Refining a minibinder against the Aedes aegypti protein OPI10 homolog

The target, protein OPI10 homolog from Aedes aegypti: MLNALGVICSGRLVQTDFQQISEVQYLINIPEADNVNHVVVFLTGTTPFAEGMAGAVYFSWPDPNAPPTWQFLGYISNSKPSAIFKISQLKKLDEMSNNSAVNVFGANLPISHIAQIGVSIEPESNLMQQTPATTTTDTYYQFGQKMVENFFNFVSSFSVTQSQMMPNPNEAFVPLSTVQTWFTNFQRRLQQNPSFWKS

The starting design, a 92-residue minibinder: SRRRRRRRARLREAAGVYIPLSELMAFMQGTKLAAIERFMRLREAAEAEGEELSEEEVEEEFIRFMLGFMEQAIERYALRELRRWRRARRRQ

Predicted complex (target, then binder):
Amino acid sequence: MLNALGVICSGRLVQTDFQQISEVQYLINIPEADNVNHVVVFLTGTTPFAEGMAGAVYFSWPDPNAPPTWQFLGYISNSKPSAIFKISQLKKLDEMSNNSAVNVFGANLPISHIAQIGVSIEPESNLMQQTPATTTTDTYYQFGQKMVENFFNFVSSFSVTQSQMMPNPNEAFVPLSTVQTWFTNFQRRLQQNPSFWKS
Amino acid sequence: SRRRRRRRARLREAAGVYIPLSELMAFMQGTKLAAIERFMRLREAAEAEGEELSEEEVEEEFIRFMLGFMEQAIERYALRELRRWRRARRRQ
Repeated sequence: MLNALGVICSGRLVQTDFQQISEVQYLINIPEADNVNHVVVFLTGTTPFAEGMAGAVYFSWPDPNAPPTWQFLGYISNSKPSAIFKISQLKKLDEMSNNSAVNVFGANLPISHIAQIGVSIEPESNLMQQTPATTTTDTYYQFGQKMVENFFNFVSSFSVTQSQMMPNPNEAFVPLSTVQTWFTNFQRRLQQNPSFWKS
Repeated sequence: SRRRRRRRARLREAAGVYIPLSELMAFMQGTKLAAIERFMRLREAAEAEGEELSEEEVEEEFIRFMLGFMEQAIERYALRELRRWRRARRRQ
């Protein structure tokens, strides 16, 4: 599952630097999490979950005076490979607390929090019974997923292997021009048949 | 027009620039999800103002929004990658 998971914080570039901490548990740090209100967790598409398994998503806000507390946000699965989680109400309001270290000169130092997202591979049936700490939204997901599948199938048809592209023989490469070519074709197909993506 | 000619020239140059498929997939997945997040916020605001749309109308609006979002994101991505390619070639 390493490199199979990704995270997007609202307004930031994608992160994929999960660390595996057990056979089924993966962890990623979210720096400067004070200004993060939404988090997207997703499967990159390289490795699916095993049949009947899903990725339970957990959130932890740091507390220097206690062990980490993990809040269940929801889950992702092979049939729902991405989800958006609102975390704004799950962050502790440390800035109103004087529990940060006050140096000998009496000044409070601002604290920048590093939050964590955990993904635990668990049976999907167990996760369906749990109540998430936040809401998710996946109403618009089907089109987006079909669009990216269409993109992959199109551009991968132009790929060359690493044996054709020195020095990395196992990496697939495609011409940058295929991205715009795909988009122009995709727009045209939608205009001709607005429902073509539903098949 | 001058803009159309520049776009054609960029497309011809981009045919010689190769990108790892994994990087393109990360770009596409991230852009898709960013668009969904922004559309969700726009819908929440519109619904608070009293707008009511059927599921079918929301789907049509979303598709239109996604295509506009993708068009801008692809253009920015292609320009960035072409600049990187030009810079690397100059080191020859």

The site is largely hydrophobic, formed by target helices carrying Y140, F143, M147, F151, L176 and F183, and by strands carrying I8, F42 and I84. The binder lays its second and third helices on this surface, while its short strand and neighboring residues make backbone hydrogen bonds along the target between A172 and S177. All structures and binding outcomes here are computed, and none has been checked by experiment.

Each variant is built on the baseline, the best design so far, and judged against it.

Variant 1. The predicted effect of R43F on binding is neutral. In the binder's second helix, R43 only grazes target Y140, and the phenylalanine finds no stable partner, which suggests the ring is poorly placed to add packing. Binder E47 gains a salt bridge to target K86, but the starting design remains the baseline.

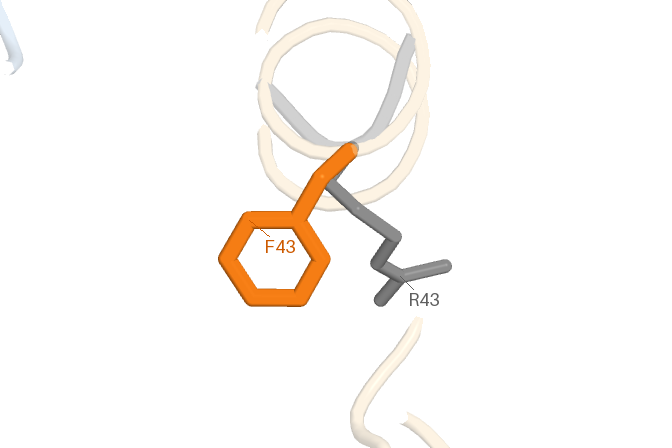
R43F, with the old side chain in gray overlaid on the new in orange; target residues, blue in close-ups, are too distant to be drawn here. Each close-up shows one of several predicted models, with close polar atoms joined by dashes; the text follows the consensus of the predictions, so the two can differ.

Variant 2. Together, Y18A, M25I and E37I have no clear effect on modelled binding. On the binder's strand, alanine keeps only target F173 from the tyrosine's contacts with V160, F173, V174 and P175. In the second helix, I25 meets target F151 and F152 as methionine does, and I37 reaches target I8, whereas glutamate merely brushes S10. Losses and gains may cancel, and none of the mutations is kept.

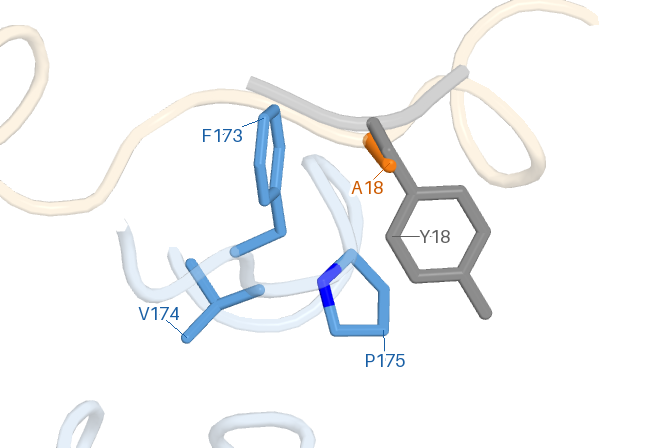
Y18A, with the old binder overlaid on the new pose, beside target F173, V174 and P175.

Variant 3. By the model's reckoning, the V17I and M40L variant is about as good a binder as the baseline. Binder loop position 17 retains its packing and backbone hydrogen bond with target L176, a bond that either side chain allows. In the second helix, L40 keeps methionine's contact with target H38 and adds Y141. Both swaps preserve hydrophobic character, which may explain the lack of change, and neither is carried forward.

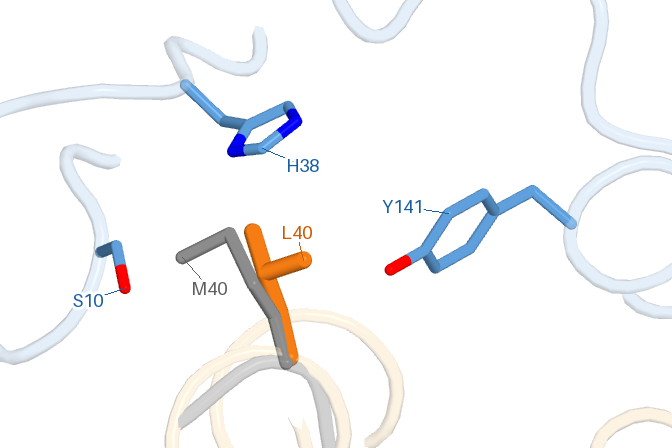
M40L, with the old binder overlaid on the new pose, near target S10, H38 and Y141.

Variant 4. For Q29I, M40K and M70I, the predicted binding outlook is positive. In the binder's second helix, Q29 scarcely reaches target V148, while isoleucine nestles among the nonpolar I8, V40, F42 and V148. Binder K40 leaves target H38 to lie against Y140 and form a salt bridge with D138. In the third helix, I70 keeps methionine's contacts with target M147 and F183. Filling a hydrophobic pocket and pairing opposite charges are both plausible causes, but this variant cannot separate them. All three mutations enter the baseline.

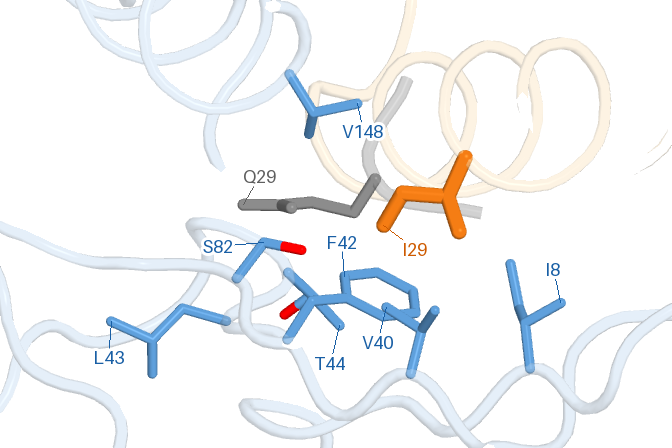
Q29I among target I8, V40, F42, L43, T44, S82 and V148.

Variant 5. With A78W, the interface is predicted to bind much as before. This third-helix alanine hardly touches target L176, whereas tryptophan spreads over L176, S177 and Q180. Elsewhere, binder L24 loses target V174. The ring's additional partners are polar and may offer it little reward. The baseline keeps alanine.

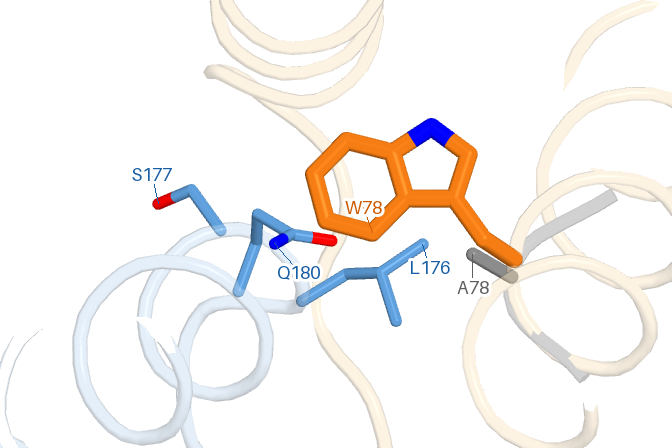
A78W beside target L176, S177 and Q180.

Variant 6. The I19V and E71K variant is expected to bind the target about as well as the baseline. On the binder's strand, valine preserves the backbone hydrogen bond to target V174 and the contact with L176. In the third helix, both glutamate and lysine rest against target F183, suggesting that this contact depends more on the side chain's carbons than on its charge. Neither mutation is kept.

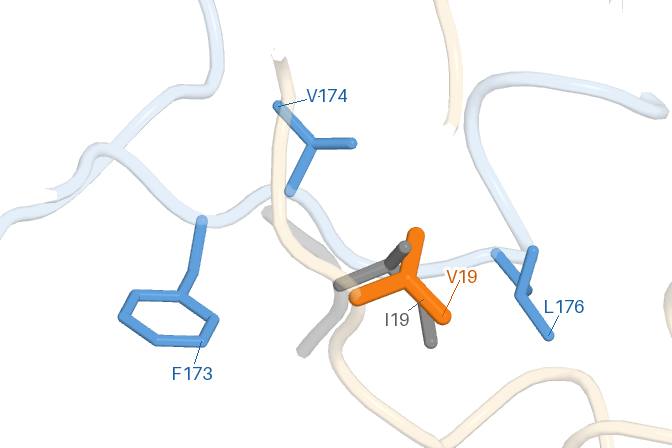
I19V beside target F173, V174 and L176.

Variant 7. The computed effect of Y18P and I29N on binding is slightly positive. Proline on the binder's strand touches only target F173, giving up tyrosine's wider reach, but it may usefully stiffen the backbone. Binder N29 keeps target V40 and F42, loses I8 and V148, and forms a hydrogen bond to S82. Binder A15 also gains hydrogen bonding to target S177. Neither mutation can be credited alone, and both join the baseline.

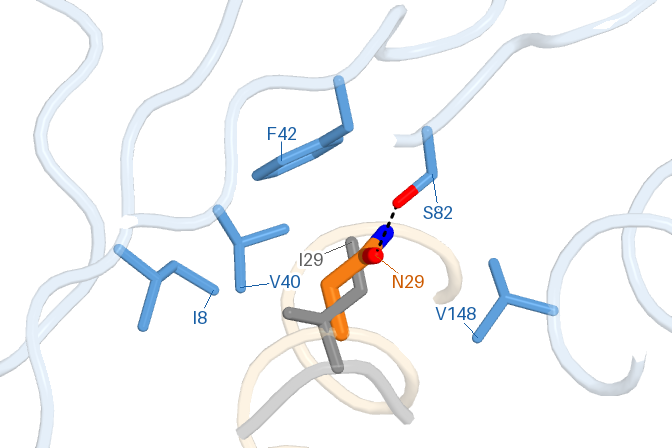
I29N among target I8, V40, F42, S82 and V148.

Variant 8. The combination of F39V, K40V and F62M is unfavorable for predicted binding. In the second helix, V39 still touches target Y140, but valine at binder position 40 gives up the salt bridge to target D138 and the packing against Y140 and Y141, meeting S10 and I84 instead. In the third helix, M62 keeps target Y140 and loses F143. Removing a charge pair and aromatic bulk from one region probably accounts for the decline, though each mutation's share is unknown. The baseline stands.

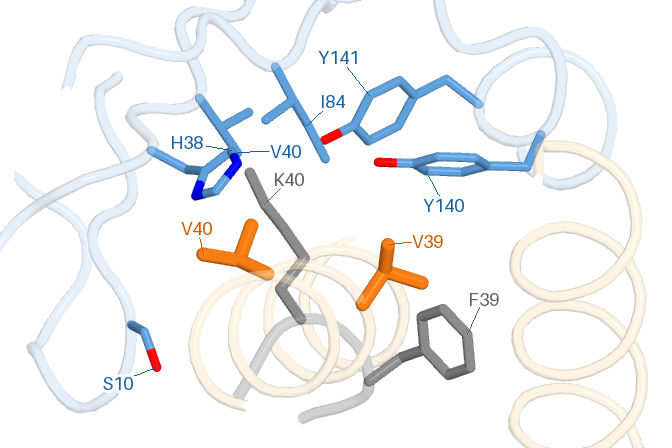
K40V and F39V, with the old binder overlaid on the new pose, near target S10, H38, V40, I84, Y140 and Y141.

Variant 9. The model rates the I74L variant about level with the baseline. Both isomers reach from the third helix to target V179 and F183, so this hydrophobic patch seems indifferent to where the side chain branches. Isoleucine stays.

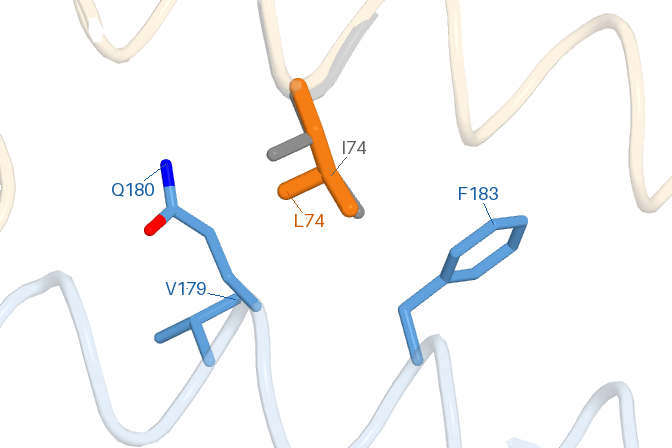
I74L beside target V179, Q180 and F183.

Variant 10. For P20L, L21V and L33Y, the modelled binding outlook is neutral. On the binder's strand, L20 keeps proline's contacts with target E171 and F173. At the start of the second helix, V21 holds the backbone hydrogen bond to target A172 while exchanging G45 and S156 for F152 and V155. Further along, Y33 trades target I8, C9, S10 and V40 for F42, P81, S82 and Y141. The contacts are rearranged without evident benefit, and the mutations are dropped.

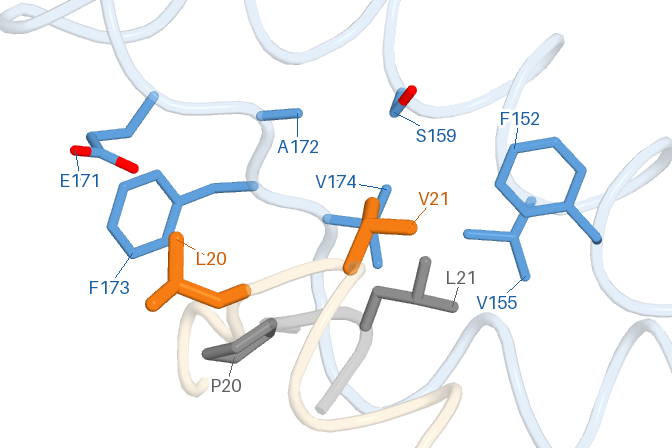
L21V and P20L near target F152, V155, S159, E171, A172, F173 and V174.

Variant 11. With G30Q, the interface is predicted to bind slightly better. Glycine in the second helix makes only glancing contact with target I8, whereas glutamine lies against it and forms a hydrogen bond to the backbone of target R12. These additions probably explain the gain, perhaps helped by glutamine's greater tendency to form a helix. G30Q is carried forward.

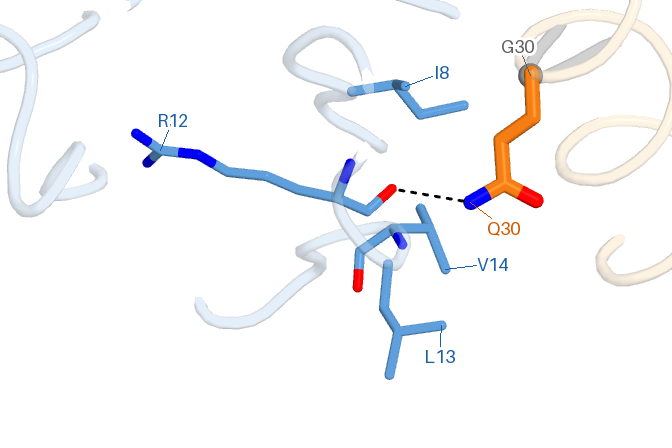
G30Q beside target I8, R12, L13 and V14.

Variant 12. The A78L variant is expected to bind the target slightly worse. In the current baseline, this third-helix alanine already rests on target L176, and leucine finds no further partner. In the first helix, binder A15 loses its hydrogen bonds to target L176 and S177, while binder L11 and A14 gain contacts. Bulk alone is a doubtful explanation, since the larger tryptophan is neutral on an earlier baseline. Alanine stays.

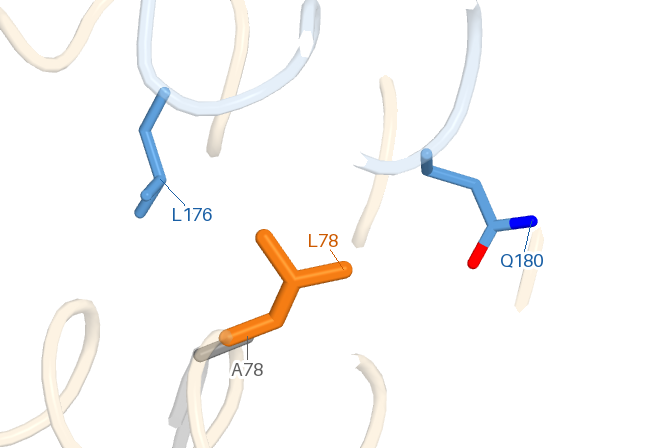
A78L beside target L176 and Q180.

Variant 13. The predicted effect of L24A and E81Q on binding is neutral. In the second helix, A24 keeps target F151 but loses V174 and V179. In the third, position 81 only skims target L176 with either side chain. Binder I19 picks up target V174, which may partly make up for the missing leucine. Neither mutation is retained.

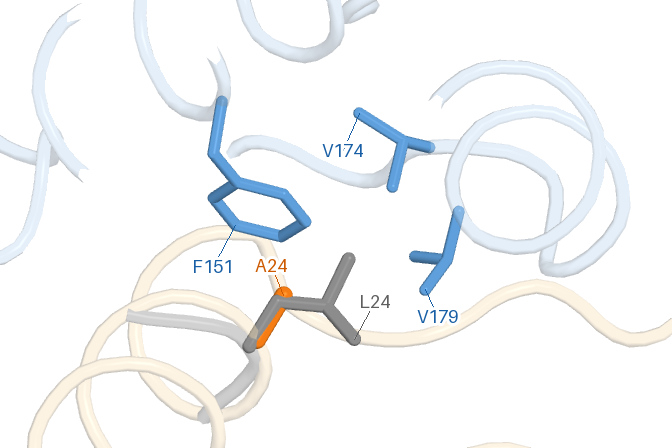
L24A near target F151, V174 and V179.

Variant 14. M28K is unfavorable for computed binding. In the second helix, methionine sits against target F151 and W182, and lysine keeps both while adding M147. The likely cost is placing a charged amine among nonpolar side chains with no acidic partner, a penalty that extra contact need not repay. The baseline keeps methionine.

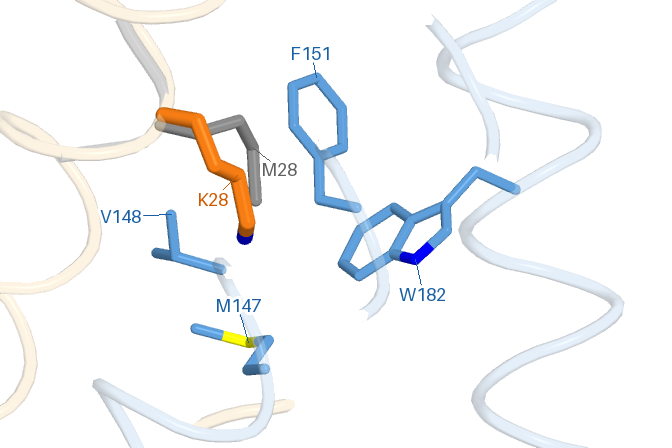
M28K among target M147, V148, F151 and W182.

Variant 15. By the model's reckoning, the N29I variant is a slightly stronger binder than the baseline. Restoring isoleucine in the second helix sacrifices the hydrogen bond to target S82 but regains I8 and V148 alongside V40 and F42. Made alone, this mutation suggests that the pocket prefers hydrophobic packing. It also hints that Y18P supplies the gain in variant 7, although G30Q has since changed the surroundings. N29I is kept.

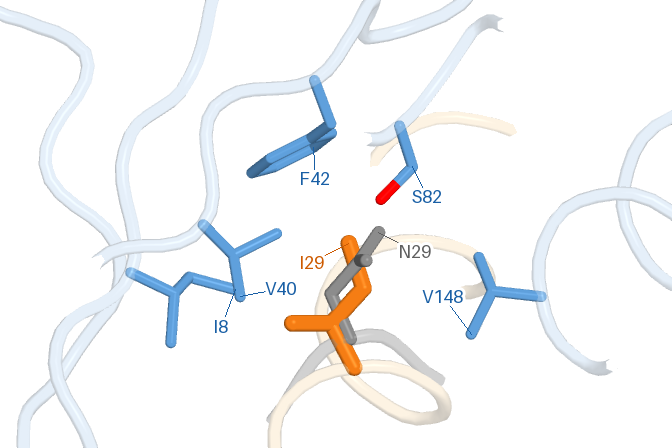
N29I among target I8, V40, F42, S82 and V148.

Variant 15 is the best design overall, differing from the start by Y18P, Q29I, G30Q, M40K and M70I. Its predicted binding is far better than the starting design's, and its interface is modelled with confidence.

The final sequence: SRRRRRRRARLREAAGVPIPLSELMAFMIQTKLAAIERFKRLREAAEAEGEELSEEEVEEEFIRFMLGFIEQAIERYALRELRRWRRARRRQ

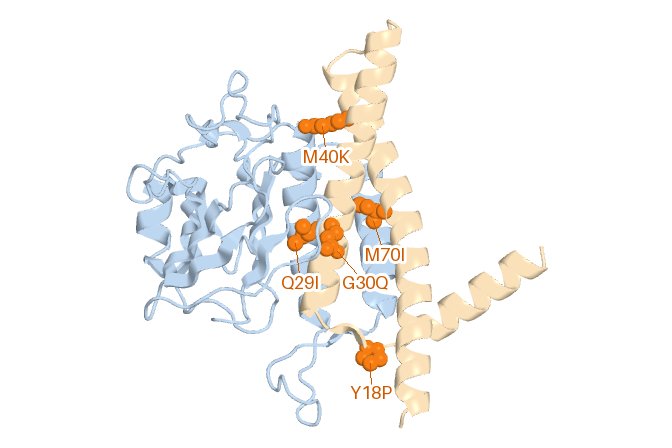
The final complex, with the target in pale blue, the binder in pale orange and the side chains that differ from the start as orange spheres.

Against this target, the predictions favor a hydrophobic core on the binder's second helix. The clearest evidence is for isoleucine at position 29, in the pocket of target I8, V40, F42 and V148, and for methionine over lysine at 28, against target F151 and W182. On the third helix, binder F62, M66, L67, I70 and I74 extend the nonpolar face over target F143, M147 and F183, though their individual importance is mostly untested. Backbone hydrogen bonds from binder positions 15, 17, 19 and 21 hold the target between A172 and S177, and this stretch accepts conservative swaps as well as proline at 18.

The favored polar side chains have specific partners: binder Q30 reaches the backbone of target R12, and binder K40, tested only alongside other mutations, pairs with target D138. The predictions give no reward for extra bulk at binder position 78 or an aromatic ring at 43. They weigh against lysine in the nonpolar patch at 28, and against removing F39, K40 and F62 together from around target Y140.